# Mutational analysis of a nanobody designed against an MmcQ/YjbR family protein

Target, an MmcQ/YjbR family DNA-binding protein from Actinomycetes: MASPDDVRTVALGLPEVDEKPHFGMPAFRVADKGFASVTKDHRRLFLHLDVADIEAELVHGDCQRLTRGATLIGLDADLMALDAERLQRLLLAAWRHRAPKKVLGRYES

Starting nanobody (VHH): EVQLQASGGGFVQPGGSLRLSCAASGYTSNYYAVGWFRQAPGKEREFVSAIDTSGGSDTYYADSVKGRFTISRDNSKNTVYLQMNSLRAEDTATYYCAPGKYLIFADEADLYDYWGQGTQVTVSS

Predicted starting complex, target first:
Amino acid sequence: MASPDDVRTVALGLPEVDEKPHFGMPAFRVADKGFASVTKDHRRLFLHLDVADIEAELVHGDCQRLTRGATLIGLDADLMALDAERLQRLLLAAWRHRAPKKVLGRYES
Amino acid sequence: EVQLQASGGGFVQPGGSLRLSCAASGYTSNYYAVGWFRQAPGKEREFVSAIDTSGGSDTYYADSVKGRFTISRDNSKNTVYLQMNSLRAEDTATYYCAPGKYLIFADEADLYDYWGQGTQVTVSS
Repeated sequence: MASPDDVRTVALGLPEVDEKPHFGMPAFRVADKGFASVTKDHRRLFLHLDVADIEAELVHGDCQRLTRGATLIGLDADLMALDAERLQRLLLAAWRHRAPKKVLGRYES
Repeated sequence: EVQLQASGGGFVQPGGSLRLSCAASGYTSNYYAVGWFRQAPGKEREFVSAIDTSGGSDTYYADSVKGRFTISRDNSKNTVYLQMNSLRAEDTATYYCAPGKYLIFADEADLYDYWGQGTQVTVSS
């Protein structure tokens, strides 16, 4: 089961990531673009993902959509439901979704 | 339906102060944050400040305004304020407030759906 410290460890291990909390919530940014945050009660992980990754993850039936109006923007996951492998995969996907092209080029080259 | 209206802009000299208001009409119980953003001509809309409206009073500021601007709210009037002190020429912009459905990513403009009309702030000698 994942903890906020697990999220911090994995996220900060990715290129160009820093932690910049807002509203008392741990929040992680790649080149100043937010991609992951943990709720104040440390129970939920919010991820900014592209639509394909969100829909693939929703098939498991243990996550919720994050939307703005009709627009799908991300995923709301229960930290208690995530194992280490799934956490790492989701955080990398969120990072990849938000990272600037120059950062992606350096990482994947 | 919630509607937010920004007001209180005007002309001010450098070093001066203004207080902006963001008044809500309708129910705001489904929104957990109010964010202030600004846009100068030829520039992208940038984050200024946000406040938790759900149960706490936590605040968050862009680095460029921290220490000079103060966001607050008055629950009895359903209004959020942005007190802007020590104003500079670079603070000149149209200021917008917007309701946030989530506390997460409150400083990301693309996660807000409704902007309303803004209020102009002009800092000039």

The target site lay mainly on strands, including K33 to V38, F46 to H48 and R65 to R68. It also took in loop residues such as H22, F23, M25 and K40, and the helix residue R98. Residues were numbered sequentially along each chain, not by an antibody scheme.

All structures and binding effects were computed rather than measured, and may be mistaken. Each trial was made from, and compared with, the working design, meaning the best design up to that point. At first this was the starting nanobody, which could not be placed on the target with confidence.

## Trial 1: D58Q

The acidic D58 in the binder's CDR2, whose contacts were unknown, was changed to a longer, neutral glutamine. The variant came out behind in the prediction and was set aside. It also lacked a reliable placement, so no structural reason could be given.

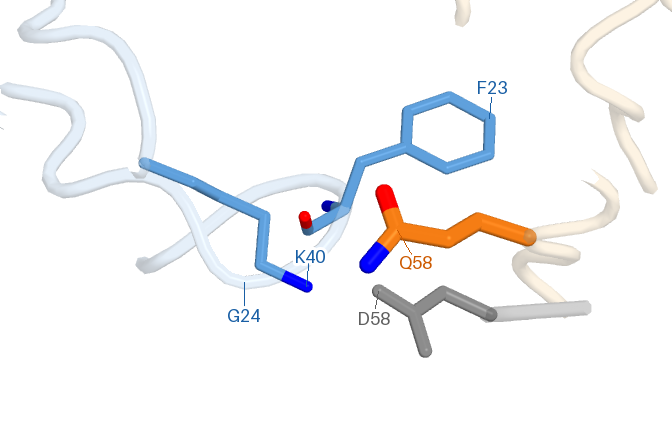
D58Q near target F23, G24 and K40, with the old side chain in gray, the new one in orange and target residues in blue. Only one of the repeated predictions is pictured each time, with dashes for its possible hydrogen bonds; some don't hold up in repeat predictions, and the text doesn't count them.

## Trial 2: F105W and D113I

In CDR3, F105 was enlarged to tryptophan and D113 became a hydrophobic isoleucine; neither had defined contacts. The prediction put the pair behind the working design. The binding mode remained uncertain, and the effects of the two mutations could not be separated.

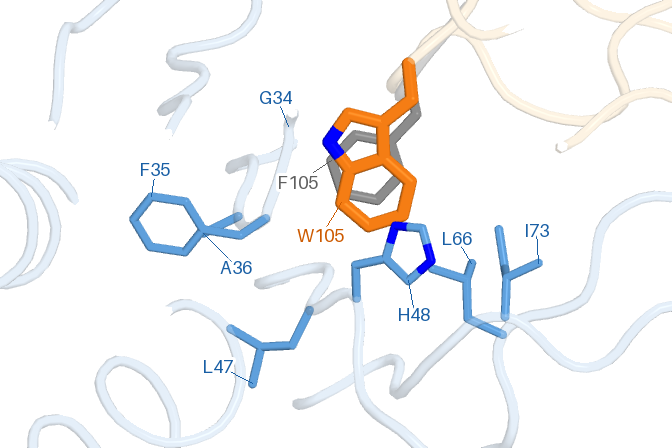
F105W with nearby target residues, including F35, H48 and L66.

## Trial 3: D58W

Binder D58, still without a known partner, was replaced by a bulky tryptophan. This variant fell behind in the prediction and gave no dependable complex. Both glutamine and tryptophan added size and removed a negative charge, but whether either property mattered was unclear.

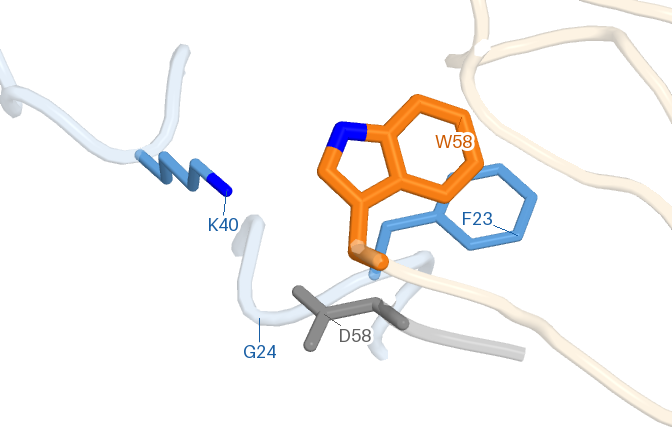
D58W beside target F23, G24 and K40.

## Trial 4: I104N

I104 in CDR3, a branched hydrophobic residue with no assignable contacts, became a polar asparagine. The variant came out far ahead in the prediction and became the working design.

The nanobody now had a well-defined position. N104 lay against target M25, S37, T39 and F46, and formed hydrogen bonds to S37 and the backbone of V38. An amide can both donate and accept hydrogen bonds, whereas an isoleucine side chain can do neither. Asparagine therefore probably anchored CDR3 by pairing with polar groups in an otherwise hydrophobic patch.

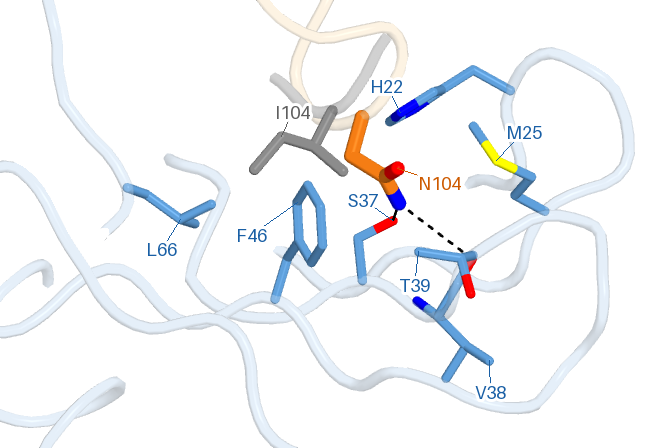
I104N among target M25, S37, V38, T39 and F46.

## Trial 5: Y31F

Y31 in CDR1, which made no consistent contact with the target, lost its hydroxyl through mutation to phenylalanine. The result was far behind in the prediction, with no reliable placement. Interface contacts did not explain this, although the hydroxyl may have supported the binder's own loop structure.

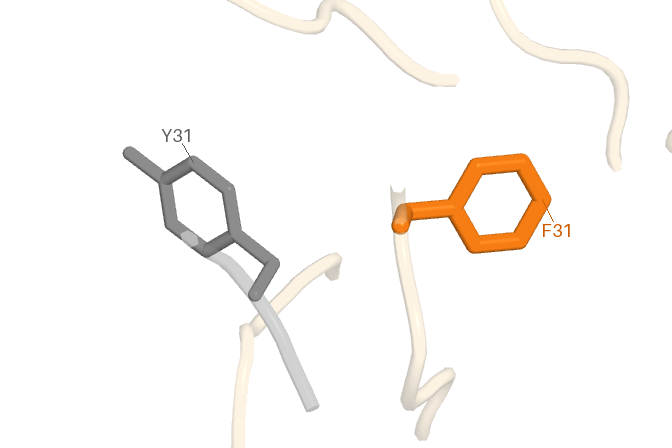
Y31F laid onto the earlier design's pose, with no target residue close enough to draw.

## Trial 6: Y31F and E108D

Y31F was combined with a shortening of CDR3 residue E108 to aspartate. Y31 had no regular target partner, while E108 formed hydrogen bonds to target H48 and the G34 backbone, and a salt bridge with R98. This variant came out far behind in the prediction, and its binding mode was unresolved. Aspartate might not have reached the same partners, but Y31F alone had already caused a large setback, so E108D could not be judged.

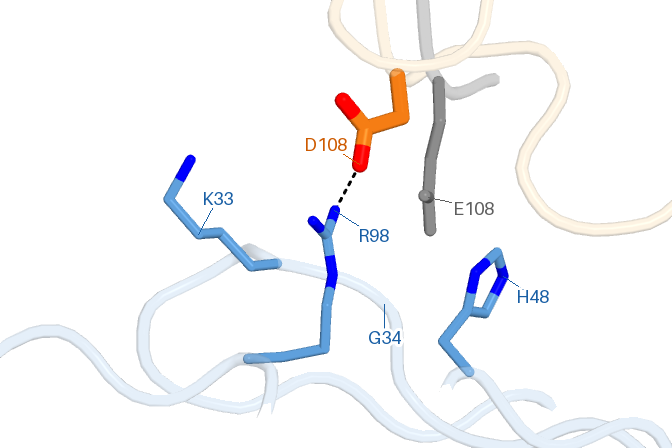
E108D near target K33, G34, H48 and R98.

## Trial 7: N104E and F105I

Binder N104 became glutamate and F105 became isoleucine. N104 had been hydrogen-bonded to target S37 and the V38 backbone. F105 had rested against target F35, A36, S37, F46 and H48, with its backbone hydrogen-bonded to H22. The prediction left the double mutant far behind, without a trustworthy complex. A charge in the partly hydrophobic patch, the loss of the aromatic ring, or both could have been responsible.

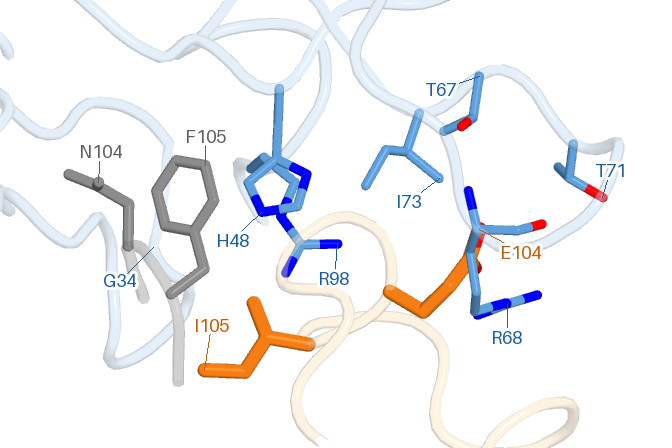
N104E and F105I laid onto the earlier design's pose, with target residues including G34, H48, R68 and R98.

## Trial 8: F105S

Binder F105, whose ring covered the target strands around F35, F46 and H48, was changed on its own to serine. The variant landed far behind in the prediction and could no longer be positioned with confidence. Serine retained the backbone groups needed to bond with target H22, so the likely cause was the loss of a broad hydrophobic side chain.

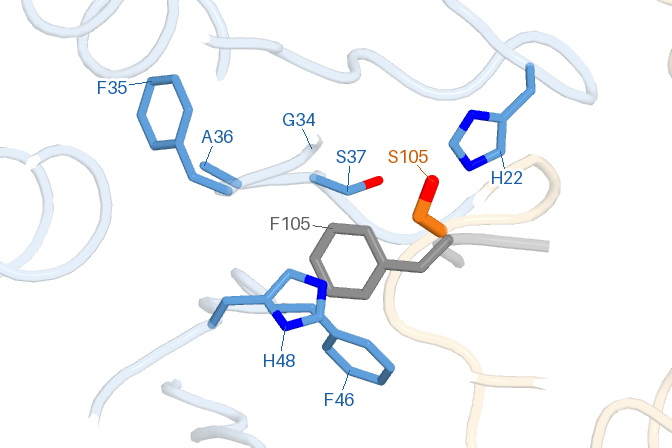
F105S laid onto the earlier design's pose, near target H22, F35, F46 and H48.

## Trial 9: N104S

Serine replaced binder N104, which had touched target M25, S37, T39 and F46 and was hydrogen-bonded to S37 and the V38 backbone. The mutation came out behind in the prediction, and asparagine was retained.

S104 kept the bond to target S37 and the contact with F46, but lost the V38 bond and the remaining packing. Binder E108 also lost its hydrogen bond to target H48. A small polar residue seemed sufficient to preserve a defined complex, while the larger amide filled the site more completely.

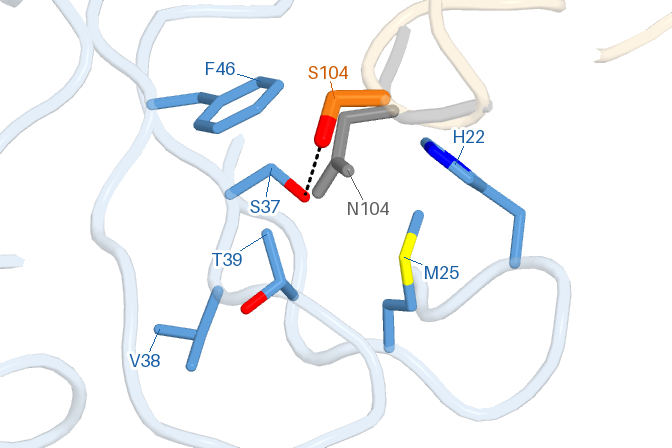
N104S with target M25, S37, V38, T39 and F46.

## Trial 10: T28L and A109P

T28 in CDR1 became leucine, and A109 in CDR3 became proline. Neither original residue touched the target consistently. Together the mutations came out ahead in the prediction, and both joined I104N in the working design.

The new residues made no lasting target contacts either, so direct interactions did not explain the gain. Proline restricts the backbone and may have steadied CDR3, but neither mutation was tested alone.

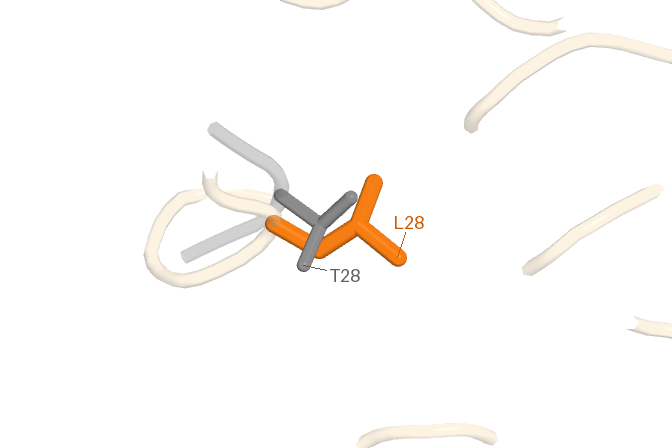
T28L, with no target residue near enough to be shown.

## Trial 11: E108Y

Binder E108, then hydrogen-bonded to the target's G34 backbone and paired with R98, was replaced by tyrosine. In the prediction this variant trailed far behind and had no settled position. A large neutral ring could not reproduce the salt bridge and may have crowded the backbone at G34, suggesting that this spot suited a flexible acidic side chain.

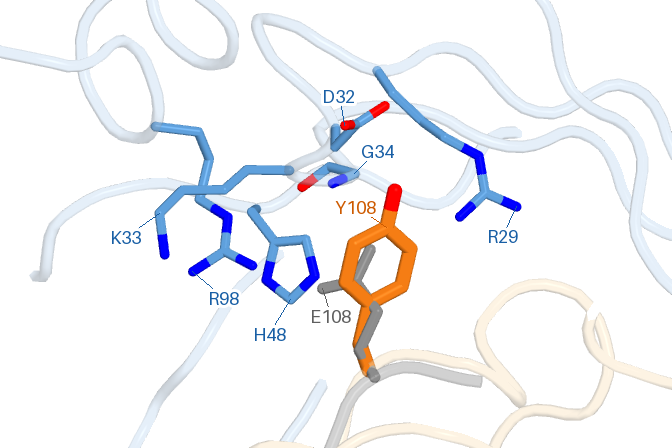
E108Y laid onto the earlier design's pose, near target K33, G34, H48 and R98.

## Trial 12: L103A

L103 in CDR3, which leaned on target F23, M25 and K40, was trimmed to alanine. The variant came out far behind in the prediction, and its contacts could not be assigned. A methyl group was probably too small to cover the nonpolar surface presented by these target loops.

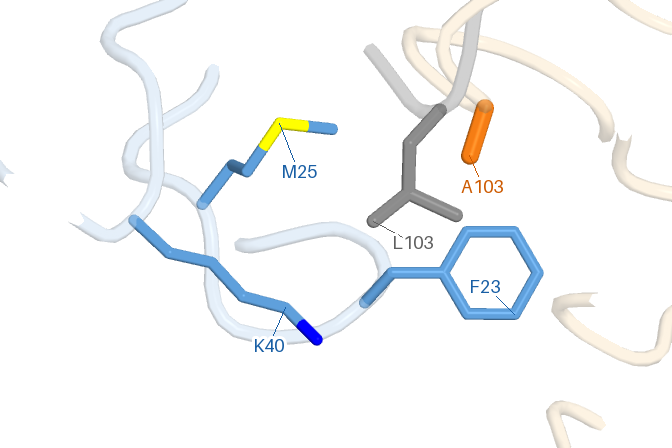
L103A beside target F23, M25 and K40.

## Trial 13: T59I and N104V

T59 in CDR2, which only grazed target F23, became isoleucine. Binder N104, the hydrogen-bonding partner of target S37 and V38, became valine. The pair finished far behind in the prediction, with no credible placement. Valine resembled the original isoleucine at position 104 in being branched and nonpolar, which made it the likelier cause, though an effect of T59I was not excluded.

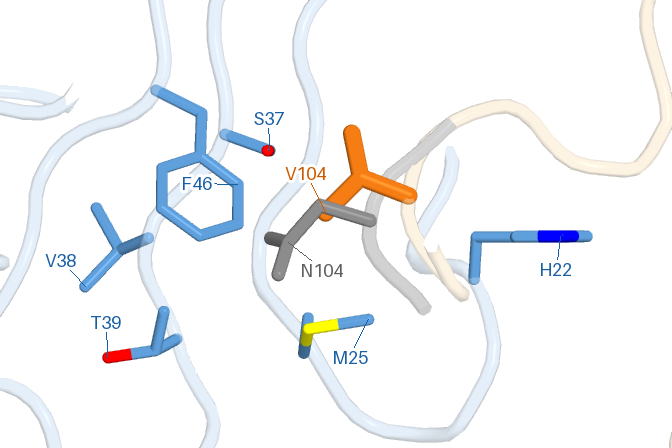
N104V among target M25, S37, V38, T39 and F46.

## Trial 14: Y102I and D113Y

In CDR3, Y102 became isoleucine and D113 became tyrosine. Y102 had lain against target F46 and L66 with a hydrogen bond to the T67 backbone, while D113 had touched target R68. The prediction placed this variant far behind and left its orientation uncertain. Either the loss of the aromatic residue at 102 or the exchange of an acid for a bulky ring beside R68 could have contributed.

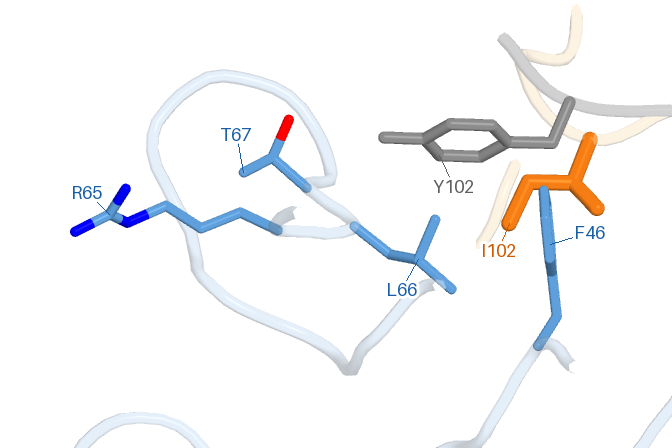
Y102I laid onto the earlier design's pose, with target F46, R65, L66 and T67.

## Trial 15: L111F

L111 in CDR3, which contacted target H48, was enlarged to phenylalanine. This mutation moved the variant ahead in the prediction and was carried into the working design.

F111 retained the H48 contact and also reached target L66 and I73. The wider ring probably helped by covering hydrophobic surface that leucine had left unused. Elsewhere, binder Y60 exchanged its hydrogen bond to the target's P21 backbone for one to R29, binder K101 gained a bond to the target's G69 backbone, and binder F105 reached target L47. The salt bridge from binder D52 to target K40 was lost, as was the contact of binder L103 with target M25. The gain may thus have reflected a broader adjustment of the interface as well.

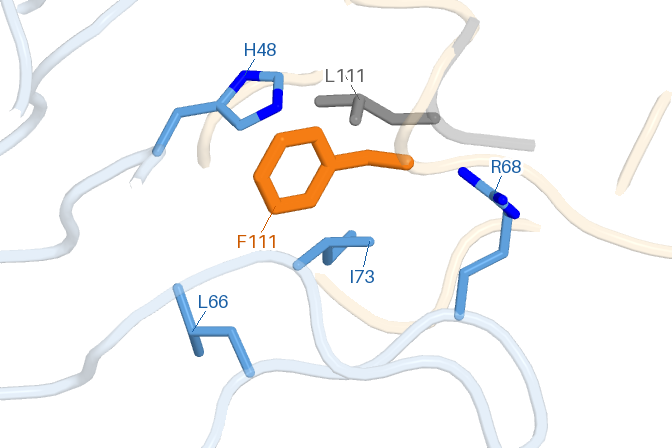
L111F with target H48, L66, R68 and I73.

## Trial 16: Y112Q

Y112 in CDR3, in only marginal contact with target R68, was changed to glutamine. The variant dropped far behind in the prediction and lacked a well-defined complex. So slight a contact did not account for the result; the ring may instead have helped hold CDR3 in shape.

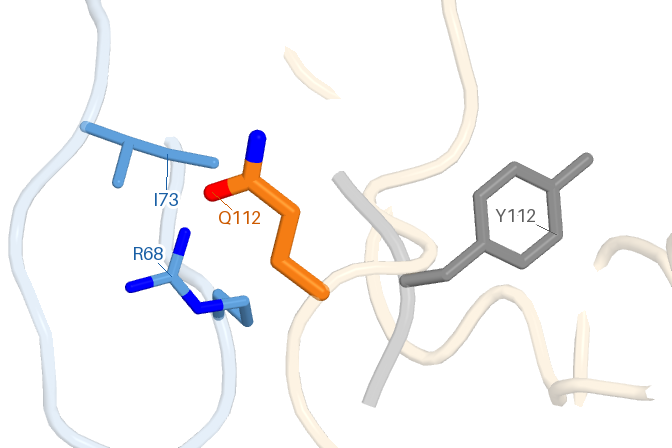
Y112Q laid onto the earlier design's pose, near target R68 and I73.

## Trial 17: F105L and D110Y

Binder F105 became leucine and D110 became tyrosine. F105 had covered target G34 to A36 and F46 to H48. D110 had touched target H48, formed a salt bridge with R98 and bonded through its own backbone to R68. The combination came out far behind in the prediction, with no reliable binding mode. Reduced coverage of the strands and the missing charge near R98 were both plausible causes.

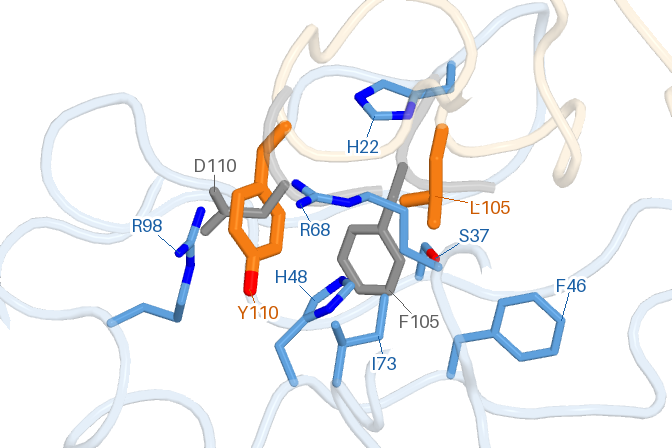
F105L and D110Y with target residues including F46, H48, R68 and R98.

## Trial 18: Y102S and F105L

Binder Y102, which contacted target F46, L66 and T67, was changed to serine. F105, lying across the strands that carry target F35 and H48, was changed to leucine. Far behind in the prediction, the variant could not be placed securely. Both mutations removed rings that had met target F46, which probably eroded the hydrophobic contact, but their separate shares were unknown.

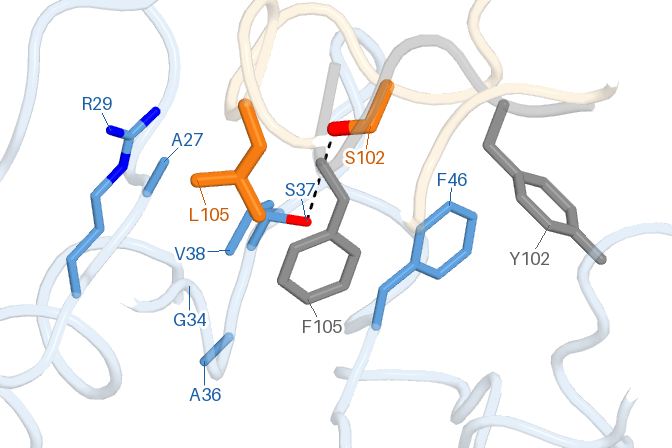
Y102S and F105L with target residues including R29, A36, S37 and F46.

## Trial 19: D58N and D113S

Binder D58 became asparagine and D113 became serine. D58 had touched target F23 and formed a salt bridge with K40, while D113 had touched target R68 and bonded to the G69 backbone. The variant came out about level in the prediction, and the working design was unchanged.

N58 and S113 still met target F23 and R68, respectively, but the salt bridge and hydrogen bond were gone. Binder K101 also lost its bond to target G69, while binder A106 gained contact with target H22. The lost polar interactions may have contributed little, or their loss may have been offset.

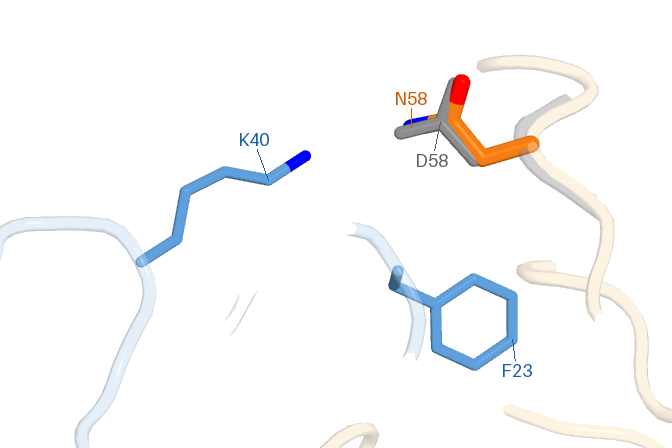
D58N beside target F23 and K40.

## Final design: T28L, I104N, A109P and L111F

The best design overall was the one formed in trial 15. It came out far ahead of the starting nanobody in the prediction and had a confidently modelled interface.

Final sequence: EVQLQASGGGFVQPGGSLRLSCAASGYLSNYYAVGWFRQAPGKEREFVSAIDTSGGSDTYYADSVKGRFTISRDNSKNTVYLQMNSLRAEDTATYYCAPGKYLNFADEPDFYDYWGQGTQVTVSS

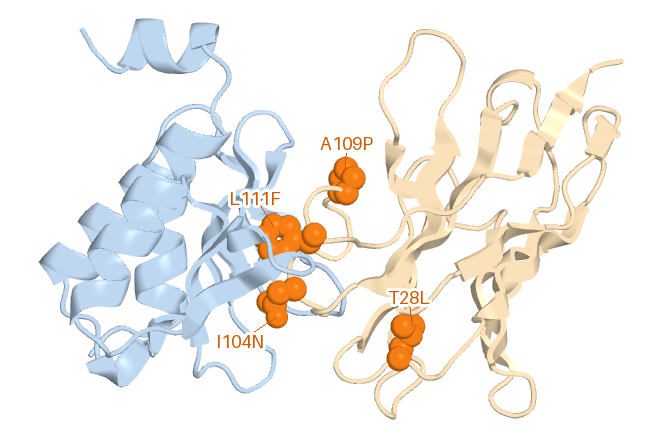
The whole final complex, with the target in pale blue, the binder in pale orange and side chains that differ from the start as orange spheres.

## What the target wanted from a binder

The predictions favored an interface carried by CDR3, with a compact polar residue at binder position 104 to meet target S37 and the V38 backbone. Asparagine did best, serine was a partial substitute, and every design with isoleucine, valine or glutamate there lacked a reliable placement.

Around this anchor, they favored substantial hydrophobic side chains: L103 against target F23, F105 across the strands bearing target F35 and F46, and F111 against target H48, L66 and I73. Binder Y102 fitted this pattern but was only changed alongside other residues. Acidic binder residues faced the target's arginines, with E108 and D110 at R98 and D107 at R29; of these, only E108 was tested alone. The framework added untested contacts, from Y60 to target H22, F23 and R29, and from D63 to target K20.

The predictions argued against very small residues at binder positions 103 and 105, and against tyrosine in place of E108. They also favored keeping binder Y31 and Y112, and adding the pair L28 and P109, although these residues made little or no target contact. By contrast, replacing D58 and D113 together with small neutral polar residues was tolerated, so a visible salt bridge or hydrogen bond was not by itself evidence that predicted binding depended on it.